# Side-chain choices in a nanobody against a Francisellaceae DUF3293 protein

An arginine on a helix of the target, a DUF3293 domain-containing protein from Francisellaceae, offers a binder two kinds of chemistry: a hydrocarbon stem to pack against and a charged tip that donates hydrogen bonds. The binder examined here is a nanobody (VHH).

Target sequence: MNKVQSQMCDLYFNTLFEVPVKPNKYPTQFAIITAYNPMNKSLSESENISRNKILEKELKQKYDWIYQINGFDKDTKHKENGFMFNAESLDEACNLGEKYSQDAIYFVIDSILYVSKCSKDLREFIKVGGFLARIC

Starting nanobody sequence: QLQLVESGGGLVQAGGSMRLSCAASGSISGYINGWHRQAPGKQRELVAAILNDVPYYDDSVKGRFTISRDNTKNTVYLQMNSLKVEDTAVYYCARISLKVVDHPNYWGQGTQVTVSS

In silico complex, binder last:
């Protein structure tokens, strides 16, 4: 197990997703980011929504494929609302995650779900599993 | 320790207008400045937020409410027009950090807004 994998929160591997409005098609690669609970510190729902509204506005200024996607833990049902969007690179997605103080982000390539730490020296694709298999 | 103090609440008839103010004891620049509300028995919900002069509104208030701020007075405002009975709540201002760790979020004590029919 490398250093990055040993620092990865187990909850990132247990996440399921719901997609309130399903897109007609998915790009070959995209990122999933939330502004909820920066650095995994729990905030109130209204605080988290405030952060997500700012993130949503920024995404709409940069990207043309954006959909809501909500992550939740299948065991605890803890839920974090987020966005999937057509990011062009891991670095681009991680820079955005760092701006919103996220420990990690998800990245999907050819329907394979990956997770990466946002910190610049810890960025790498760590395979989680099939993306579609985690949609509820 | 930052303090936020709301003012301007009270009783107003439906269709009326009211302006809330939130005076901060320190800088509000570079933070998400927001108004949230909580009706009895309900969870606190976001009403409006502003960062770098870009506002966001909950759909239930869009077109009726306007958030603004004055960085030189460290004050955030909420202009509420076309008020509805459903807008009755305690309104709280908040300063929410975008960048993490050493910047806690701060909340005011709240001001009551009551909209009568």
């Amino acid at each position: 197990m490398n250093k990055v994998q040993s620092q990865m929160c187990d909850l990132y591997f247990n996440t399921l997703f719901e997609v309130p409005v399903k897109p007609n098609k998915y790009p070959t690669q995209f990122a999933i980011i939330t502004a909820y609970n920066p650095m995994n510190k729990s905030l109130s729902e209204s605080e988290n929504i405030s952060r997500n509204k700012i993130l949503e506005k920024e995404l709409k200024q940069k990207y043309d494929w954006i959909y809501q996607i909500n992550g939740f833990d299948k065991d605890t049902k803890h839920k974090e609302n987020g966005f999937m969007f057509n990011a062009e690179s891991l670095d681009e997605a991680c820079n955005l995650g760092e701006k919103y103080s996220q420990d990690a982000i998800y990245f999907v390539i050819d329907s394979i779900l990956y997770v990466s730490k946002c910190s610049k020296d810890l960025r790498e694709f760590i395979k989680v599993g099939g993306f579609l298999a985690r949609i509820c | 320790q930052l303090q936020l103090v709301e003012s301007g609440g009270g009783l107003v008839q439906a269709g009326g207008s009211m302006r809330l103010s939130c005076a901060a004891s320190g800088s509000i620049s570079g933070y998400i400045n927001g108004w949230h509300r909580q009706a009895p028995g309900k969870q606190r919900e976001l009403v409006a937020a502003i960062l770098n002069d870009v506002p966001y509104y909950d759909d239930s208030v869009k077109g009726r409410f306007t958030i603004s701020r004055d960085n030189t007075k460290n004050t955030v405002y909420l202009q509420m027009n076309s008020l509805k009975v459903e807008d009755t709540a305690v309104y709280y201002c908040a300063r929410i950090s975008l960048k993490v760790v050493d910047h806690p979020n701060y909340w005011g004590q709240g001001t009551q807004v009551t909209v009568s029919s």

All structures and binding outcomes here are computed predictions, untested by experiment. Residues are numbered sequentially along each chain, not by an antibody convention.

The arginine is target Arg51. In the starting model, binder Ile32 and Ile96 lie against it, while the backbone of binder Ser97 and Leu98 hydrogen-bonds to it. CDR2 and several framework residues cover more of the same helix. Each variant is compared with the working design, the best sequence up to that point.

## 1. V100M

The CDR3 change V100M leaves predicted binding about the same. Valine rests against target Pro38 and Ser101, whereas methionine only grazes Ser101. The valine's packing therefore seems to contribute little, and the starting sequence remains the working design.

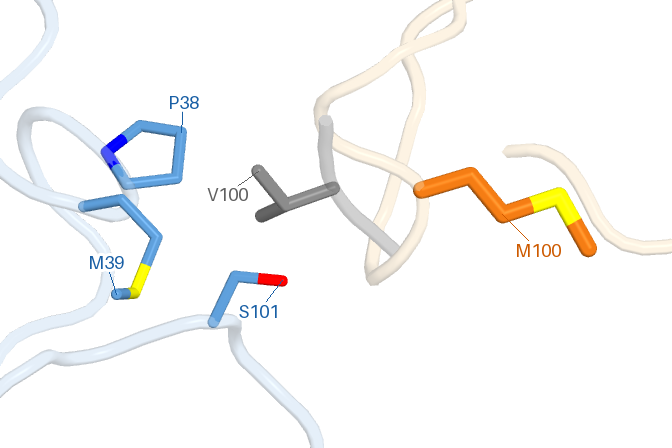
V100M, with the old side chain in gray, the new one in orange, and target Pro38, Met39 and Ser101 in blue. In every panel, a dashed line is a polar contact in that particular model; some don't hold up in repeat predictions, and the text doesn't count them.

## 2. K99S

Predicted affinity is essentially unchanged by K99S, which is not kept. The binder's lysine only brushes target Lys99 and Ser101, and serine makes similarly faint contact with target Arg51 and Ser101. There is apparently little to lose by shortening this side chain.

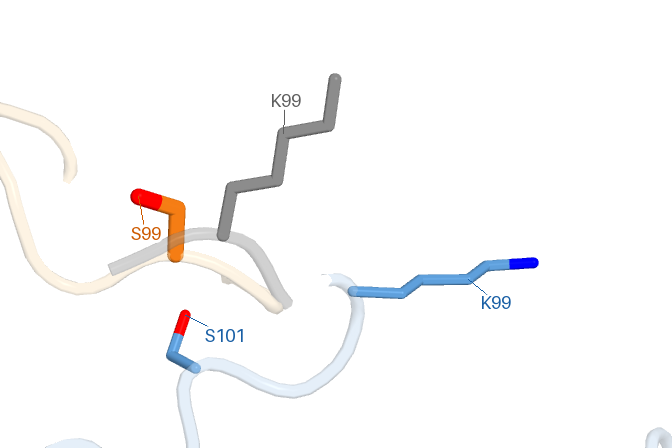
Binder change K99S beside target Lys99 and Ser101.

## 3. N105S

N105S is predicted to weaken binding. Binder Asn105, in CDR3, hydrogen-bonds to target Glu47, and with serine the complex cannot be modelled with confidence. Serine can also donate a hydrogen bond, but it may be too short to reach the carboxylate.

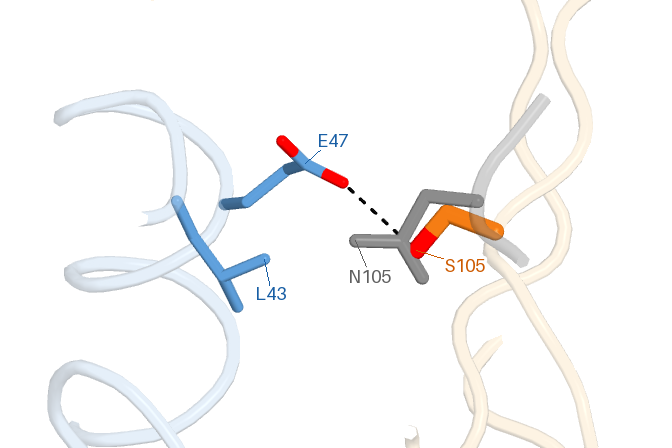
N105S with target Leu43 and Glu47.

## 4. L98F

With L98F, predicted binding is much weaker. Binder Leu98 lies against target Tyr100 while its backbone hydrogen-bonds to target Arg51 and Ser101. The phenylalanine variant has no reliable placement, perhaps because a rigid ring cannot fit without displacing that backbone.

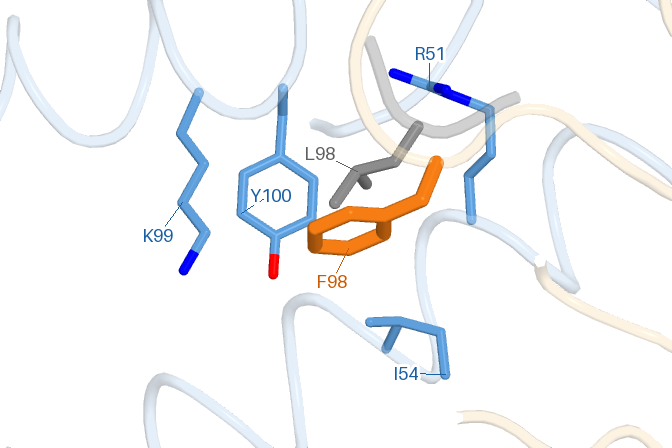
L98F among target Arg51, Ile54, Lys99 and Tyr100.

## 5. V101E

V101E increases predicted affinity. Valine at this CDR3 position scarcely reaches target Met39, whereas glutamate forms a hydrogen bond with target Ser101. A longer, polar side chain plausibly makes better use of the nearby serine. The change enters the working design.

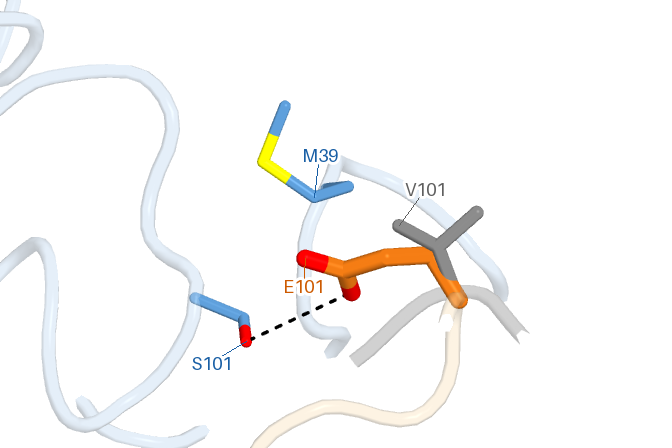
V101E near target Met39 and Ser101.

## 6. V54I

In CDR2, V54I is predicted to strengthen binding. Isoleucine keeps the valine's contact with target Lys57 and extends to target Gln61. Elsewhere, binder Leu46, Ala49 and Val100 gain packing against target Lys53, Ile54 and Met39, respectively, although the backbone of binder Pro55 loses a hydrogen bond to target Lys57. The broader packing appears to outweigh that loss, and V54I is carried forward.

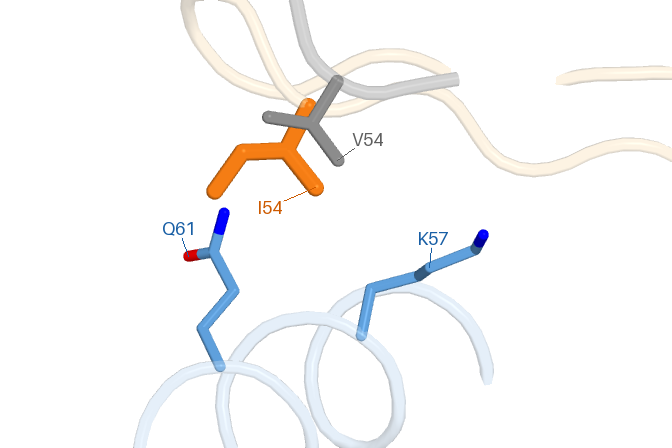
V54I alongside target Lys57 and Gln61.

## 7. L98W

Predicted affinity decreases sharply with L98W. In the working design, binder Leu98 fits against target Lys99 and Tyr100, with its backbone bonded to target Arg51 and Ser101. Tryptophan yields no dependable model of the complex, and its large indole may be more than this spot can accommodate.

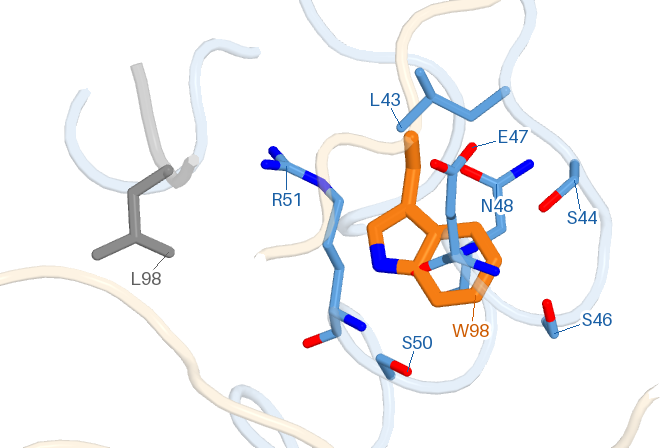
The L98W variant laid onto the earlier design's pose, with target residues including Leu43, Glu47, Ser50 and Arg51.

## 8. L98I

L98I makes predicted binding much weaker. Isoleucine retains the leucine's packing partners and backbone hydrogen bonds, so the local contacts do not explain the result. Farther away, binder Ala49 loses target Ile54 and binder Ile54 loses target Gln61. Binder His36 switches its hydrogen bond from target Ser50 to Ser46, and binder Glu101 regains a bond to target Ser101 that comes and goes between models. Branching next to the backbone may shift how the whole nanobody sits.

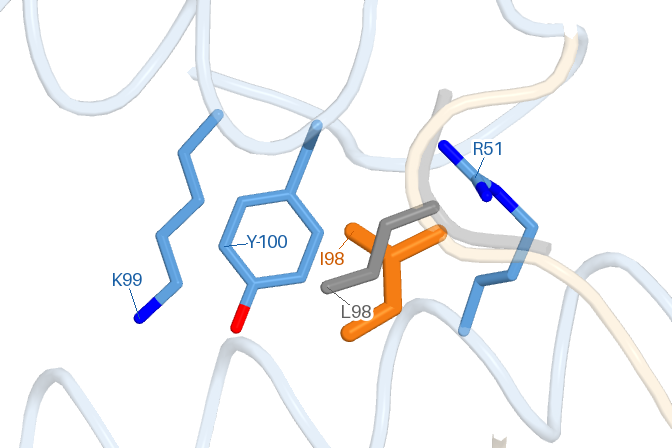
L98I with target Arg51, Lys99 and Tyr100.

## 9. I32M

The CDR1 change I32M is predicted to weaken binding greatly. Binder Ile32 sits against target Arg51 and Ile54, while the methionine variant cannot be placed with confidence. Both side chains are hydrophobic, so the compact, branched shape of isoleucine is probably what matters.

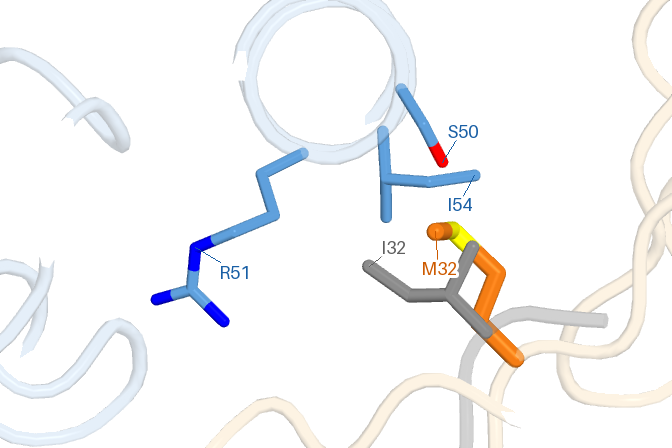
I32M beside target Ser50, Arg51 and Ile54.

## 10. A49V

Predicted binding is weaker with A49V. Alanine at this CDR2 position touches target Ile54, but valine meets target Ser50 instead. Binder Tyr56 gains a hydrogen bond to target Lys53, yet binder Leu46, Ile54 and Val100 lose their respective contacts with target Lys53, Gln61 and Met39. The added bulk may hold the nanobody away from its closest fit.

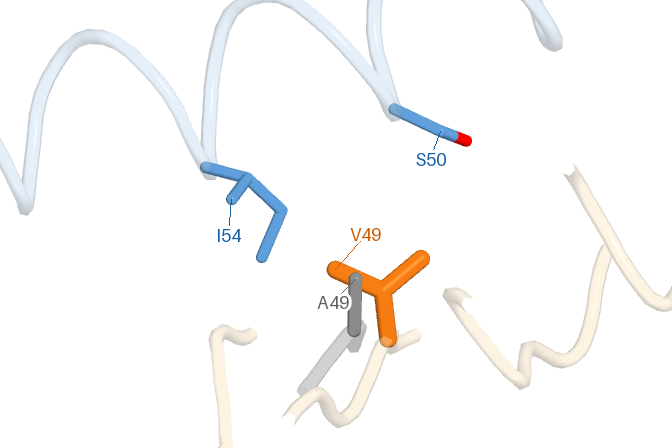
A49V near target Ser50 and Ile54.

## 11. N105D

N105D brings a large decrease in predicted affinity. Asparagine both touches and hydrogen-bonds to target Glu47, and no trustworthy complex emerges with aspartate. Although similar in size, aspartate lacks the amide donor and would set one negative charge beside another. Together with N105S, this suggests a need for a donor of sufficient reach.

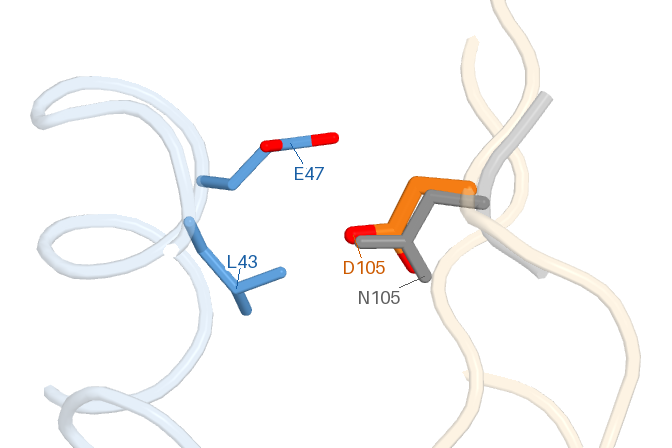
N105D with target Leu43 and Glu47.

## 12. L51I

With L51I in CDR2, predicted binding is far weaker. Binder Leu51 makes a hydrophobic contact with target Ile54, whereas the position of the isoleucine variant on the target is uncertain. Because the side chains are isomers, the likely cause is shape or backbone preference.

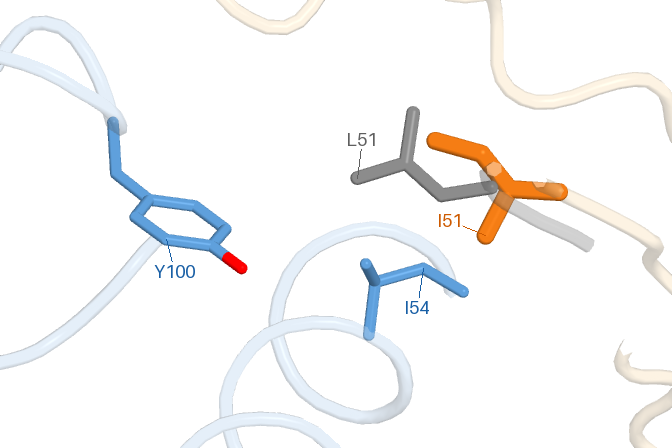
L51I beside target Ile54 and Tyr100.

## 13. I96L

I96L decreases predicted affinity. Binder Ile96 spans target Glu47 and Arg51, but leucine keeps only Glu47. Binder Leu46 and Ala49 also lose their packing against target Lys53 and Ile54, and binder His36 trades target Ser50 for Ser46. Added hydrogen bonds from the binder's Pro55 backbone and Glu101 apparently do not compensate for the reduced coverage of the helix.

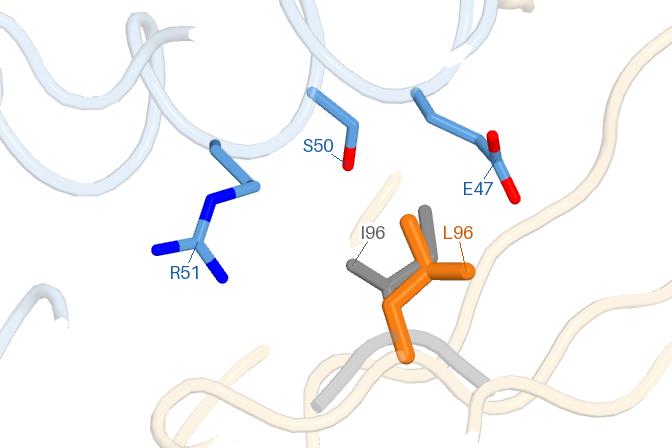
I96L among target Glu47, Ser50 and Arg51.

## 14. K99Y

K99Y is predicted to weaken binding severely. In the current working design, binder Lys99 hydrogen-bonds to the backbone of target Glu98, while tyrosine merely skims target Glu98, Lys99 and Ser101. Serine is tolerated here in the starting design, which lacks that bond, so the penalty may reflect the lost bond, the bulky ring or both.

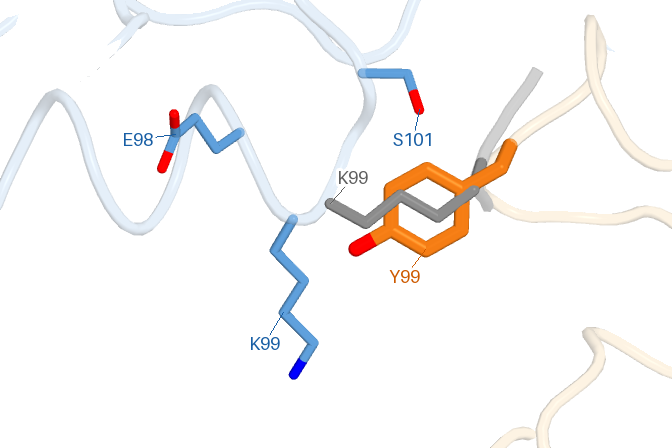
Binder change K99Y with target Glu98, Lys99 and Ser101.

## 15. V100P

Predicted binding is stronger with V100P. Proline stays against target Pro38 but gives up the valine's contact with target Met39 and its backbone hydrogen bond to target Ser101, which now bonds to binder Glu101. The contacts alone do not account for the gain. Proline restricts the backbone and may hold CDR3 in a suitable shape, which flexible methionine would not do. V100P joins the working design.

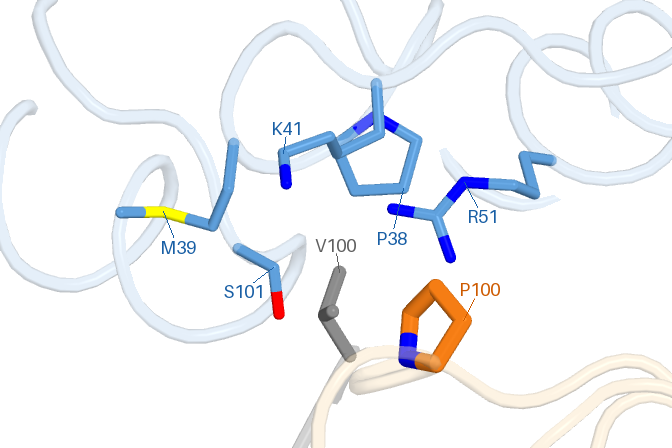
V100P with target Pro38, Met39, Lys41, Arg51 and Ser101.

## 16. P55I and H103N

Made together, P55I and H103N increase predicted affinity. Binder residue 55 only grazes target Lys57 as either proline or isoleucine, and binder residue 103 has no persistent target contact before or after. Nearby, binder Ile54 exchanges target Gln61 for target Ile54 and Glu58, while in the framework, binder Trp107 gains contact with target Ser46. The benefit seems indirect and cannot be assigned to either change alone. Both are kept.

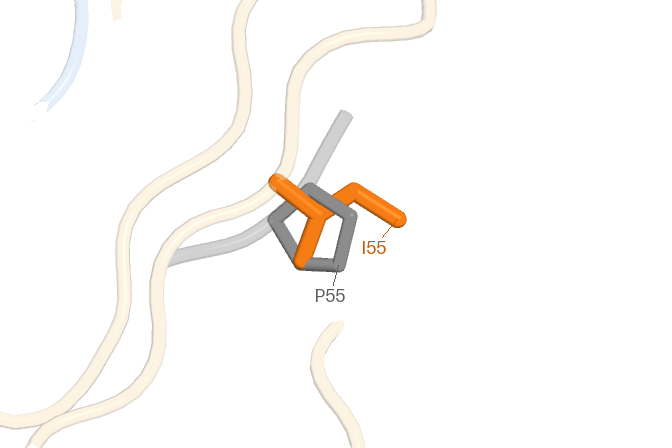
P55I, with no target residue close enough to be drawn.

## 17. I54Y

The binder change I54Y has no appreciable effect on predicted affinity. Tyrosine preserves contact with target Ile54, Lys57 and Glu58, and adds packing and a hydrogen bond at target Gln61. The backbone of binder Ile55 also bonds to target Lys57. However, binder Asn105 and Trp107 lose packing against target Glu47 and Ser46, respectively. Gains at one end of the helix may cancel losses at the other, and isoleucine stays.

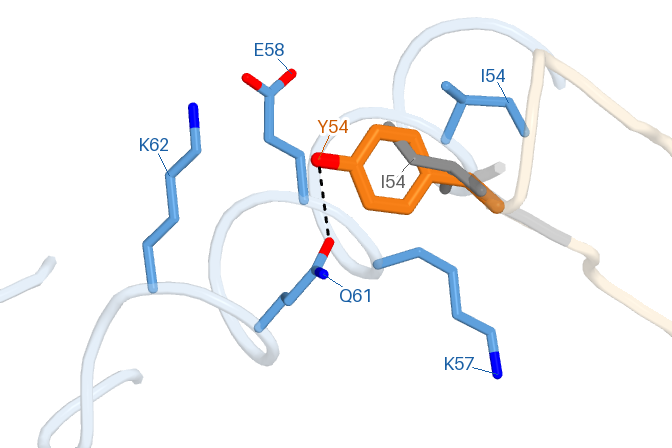
Binder change I54Y alongside target Ile54, Lys57, Glu58, Gln61 and Lys62.

## 18. L98W

Applied to the updated working design, L98W again makes predicted binding much weaker. Tryptophan retains the leucine's packing against target Lys99 and Tyr100 and its backbone bond to target Ser101, but loses the bond to target Arg51. Binder Lys99 also loses its bond to target Glu98 and binder Trp107 parts from target Ser46, although binder Pro100 gains target Lys41. The indole seems to fit only by disturbing CDR3.

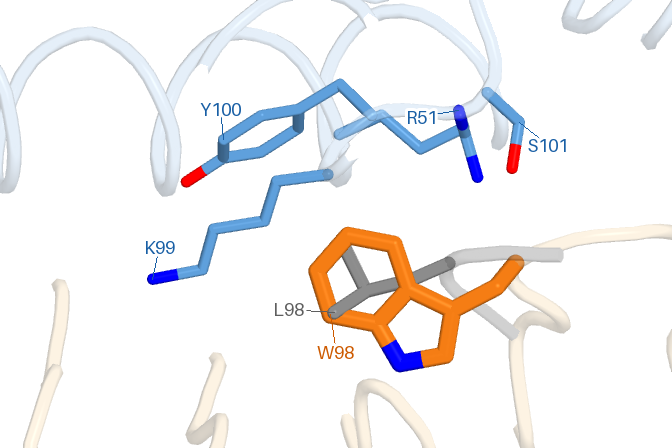
L98W among target Arg51, Lys99, Tyr100 and Ser101.

## What this target asks of a binder

The best design of the series carries V54I, P55I, V100P, V101E and H103N. Its predicted binding is much stronger than that of the starting nanobody, and its interface is modelled with confidence.

Final nanobody sequence: QLQLVESGGGLVQAGGSMRLSCAASGSISGYINGWHRQAPGKQRELVAAILNDIIYYDDSVKGRFTISRDNTKNTVYLQMNSLKVEDTAVYYCARISLKPEDNPNYWGQGTQVTVSS

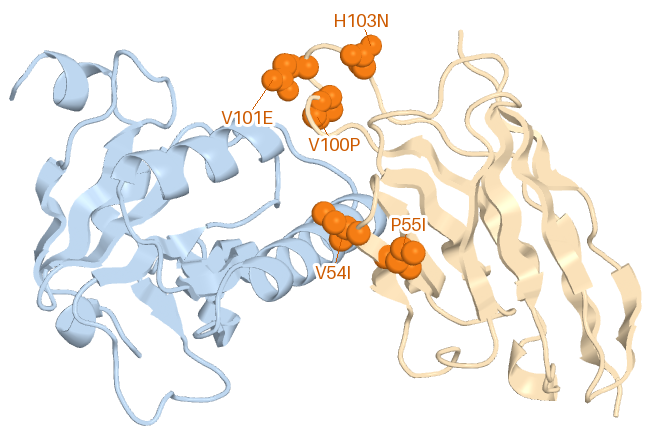
The final complex, with the target in pale blue, the binder in pale orange and the side chains that differ from the start as orange spheres.

The predictions favor closely fitted aliphatic side chains around target Arg51 and Ile54: isoleucine at binder positions 32 and 96, leucine at 51 and a small alanine at 49. They also favor leucine at binder position 98, where it meets target Lys99 and Tyr100 while its backbone bonds to target Arg51 and Ser101. At binder position 54, isoleucine is preferred to valine, and tyrosine does about as well as isoleucine.

Around this core, the favored models supply hydrogen-bonding partners: binder Asn105 and Trp107 for target Glu47, binder His36 for target Ser50, and binder Lys99 for the backbone of target Glu98. Beside the target's loops, they prefer proline at binder position 100 and glutamate at 101, although the glutamate's hydrogen bond is not a consistent feature.

The predictions argue against aromatic rings at binder positions 98 and 99, methionine at 32, extra bulk at 49, and a shorter or acidic residue at 105. Even exchanging leucine and isoleucine at binder positions 51, 96 or 98 lowers predicted affinity, which suggests that this surface selects for side-chain shape as well as hydrophobicity.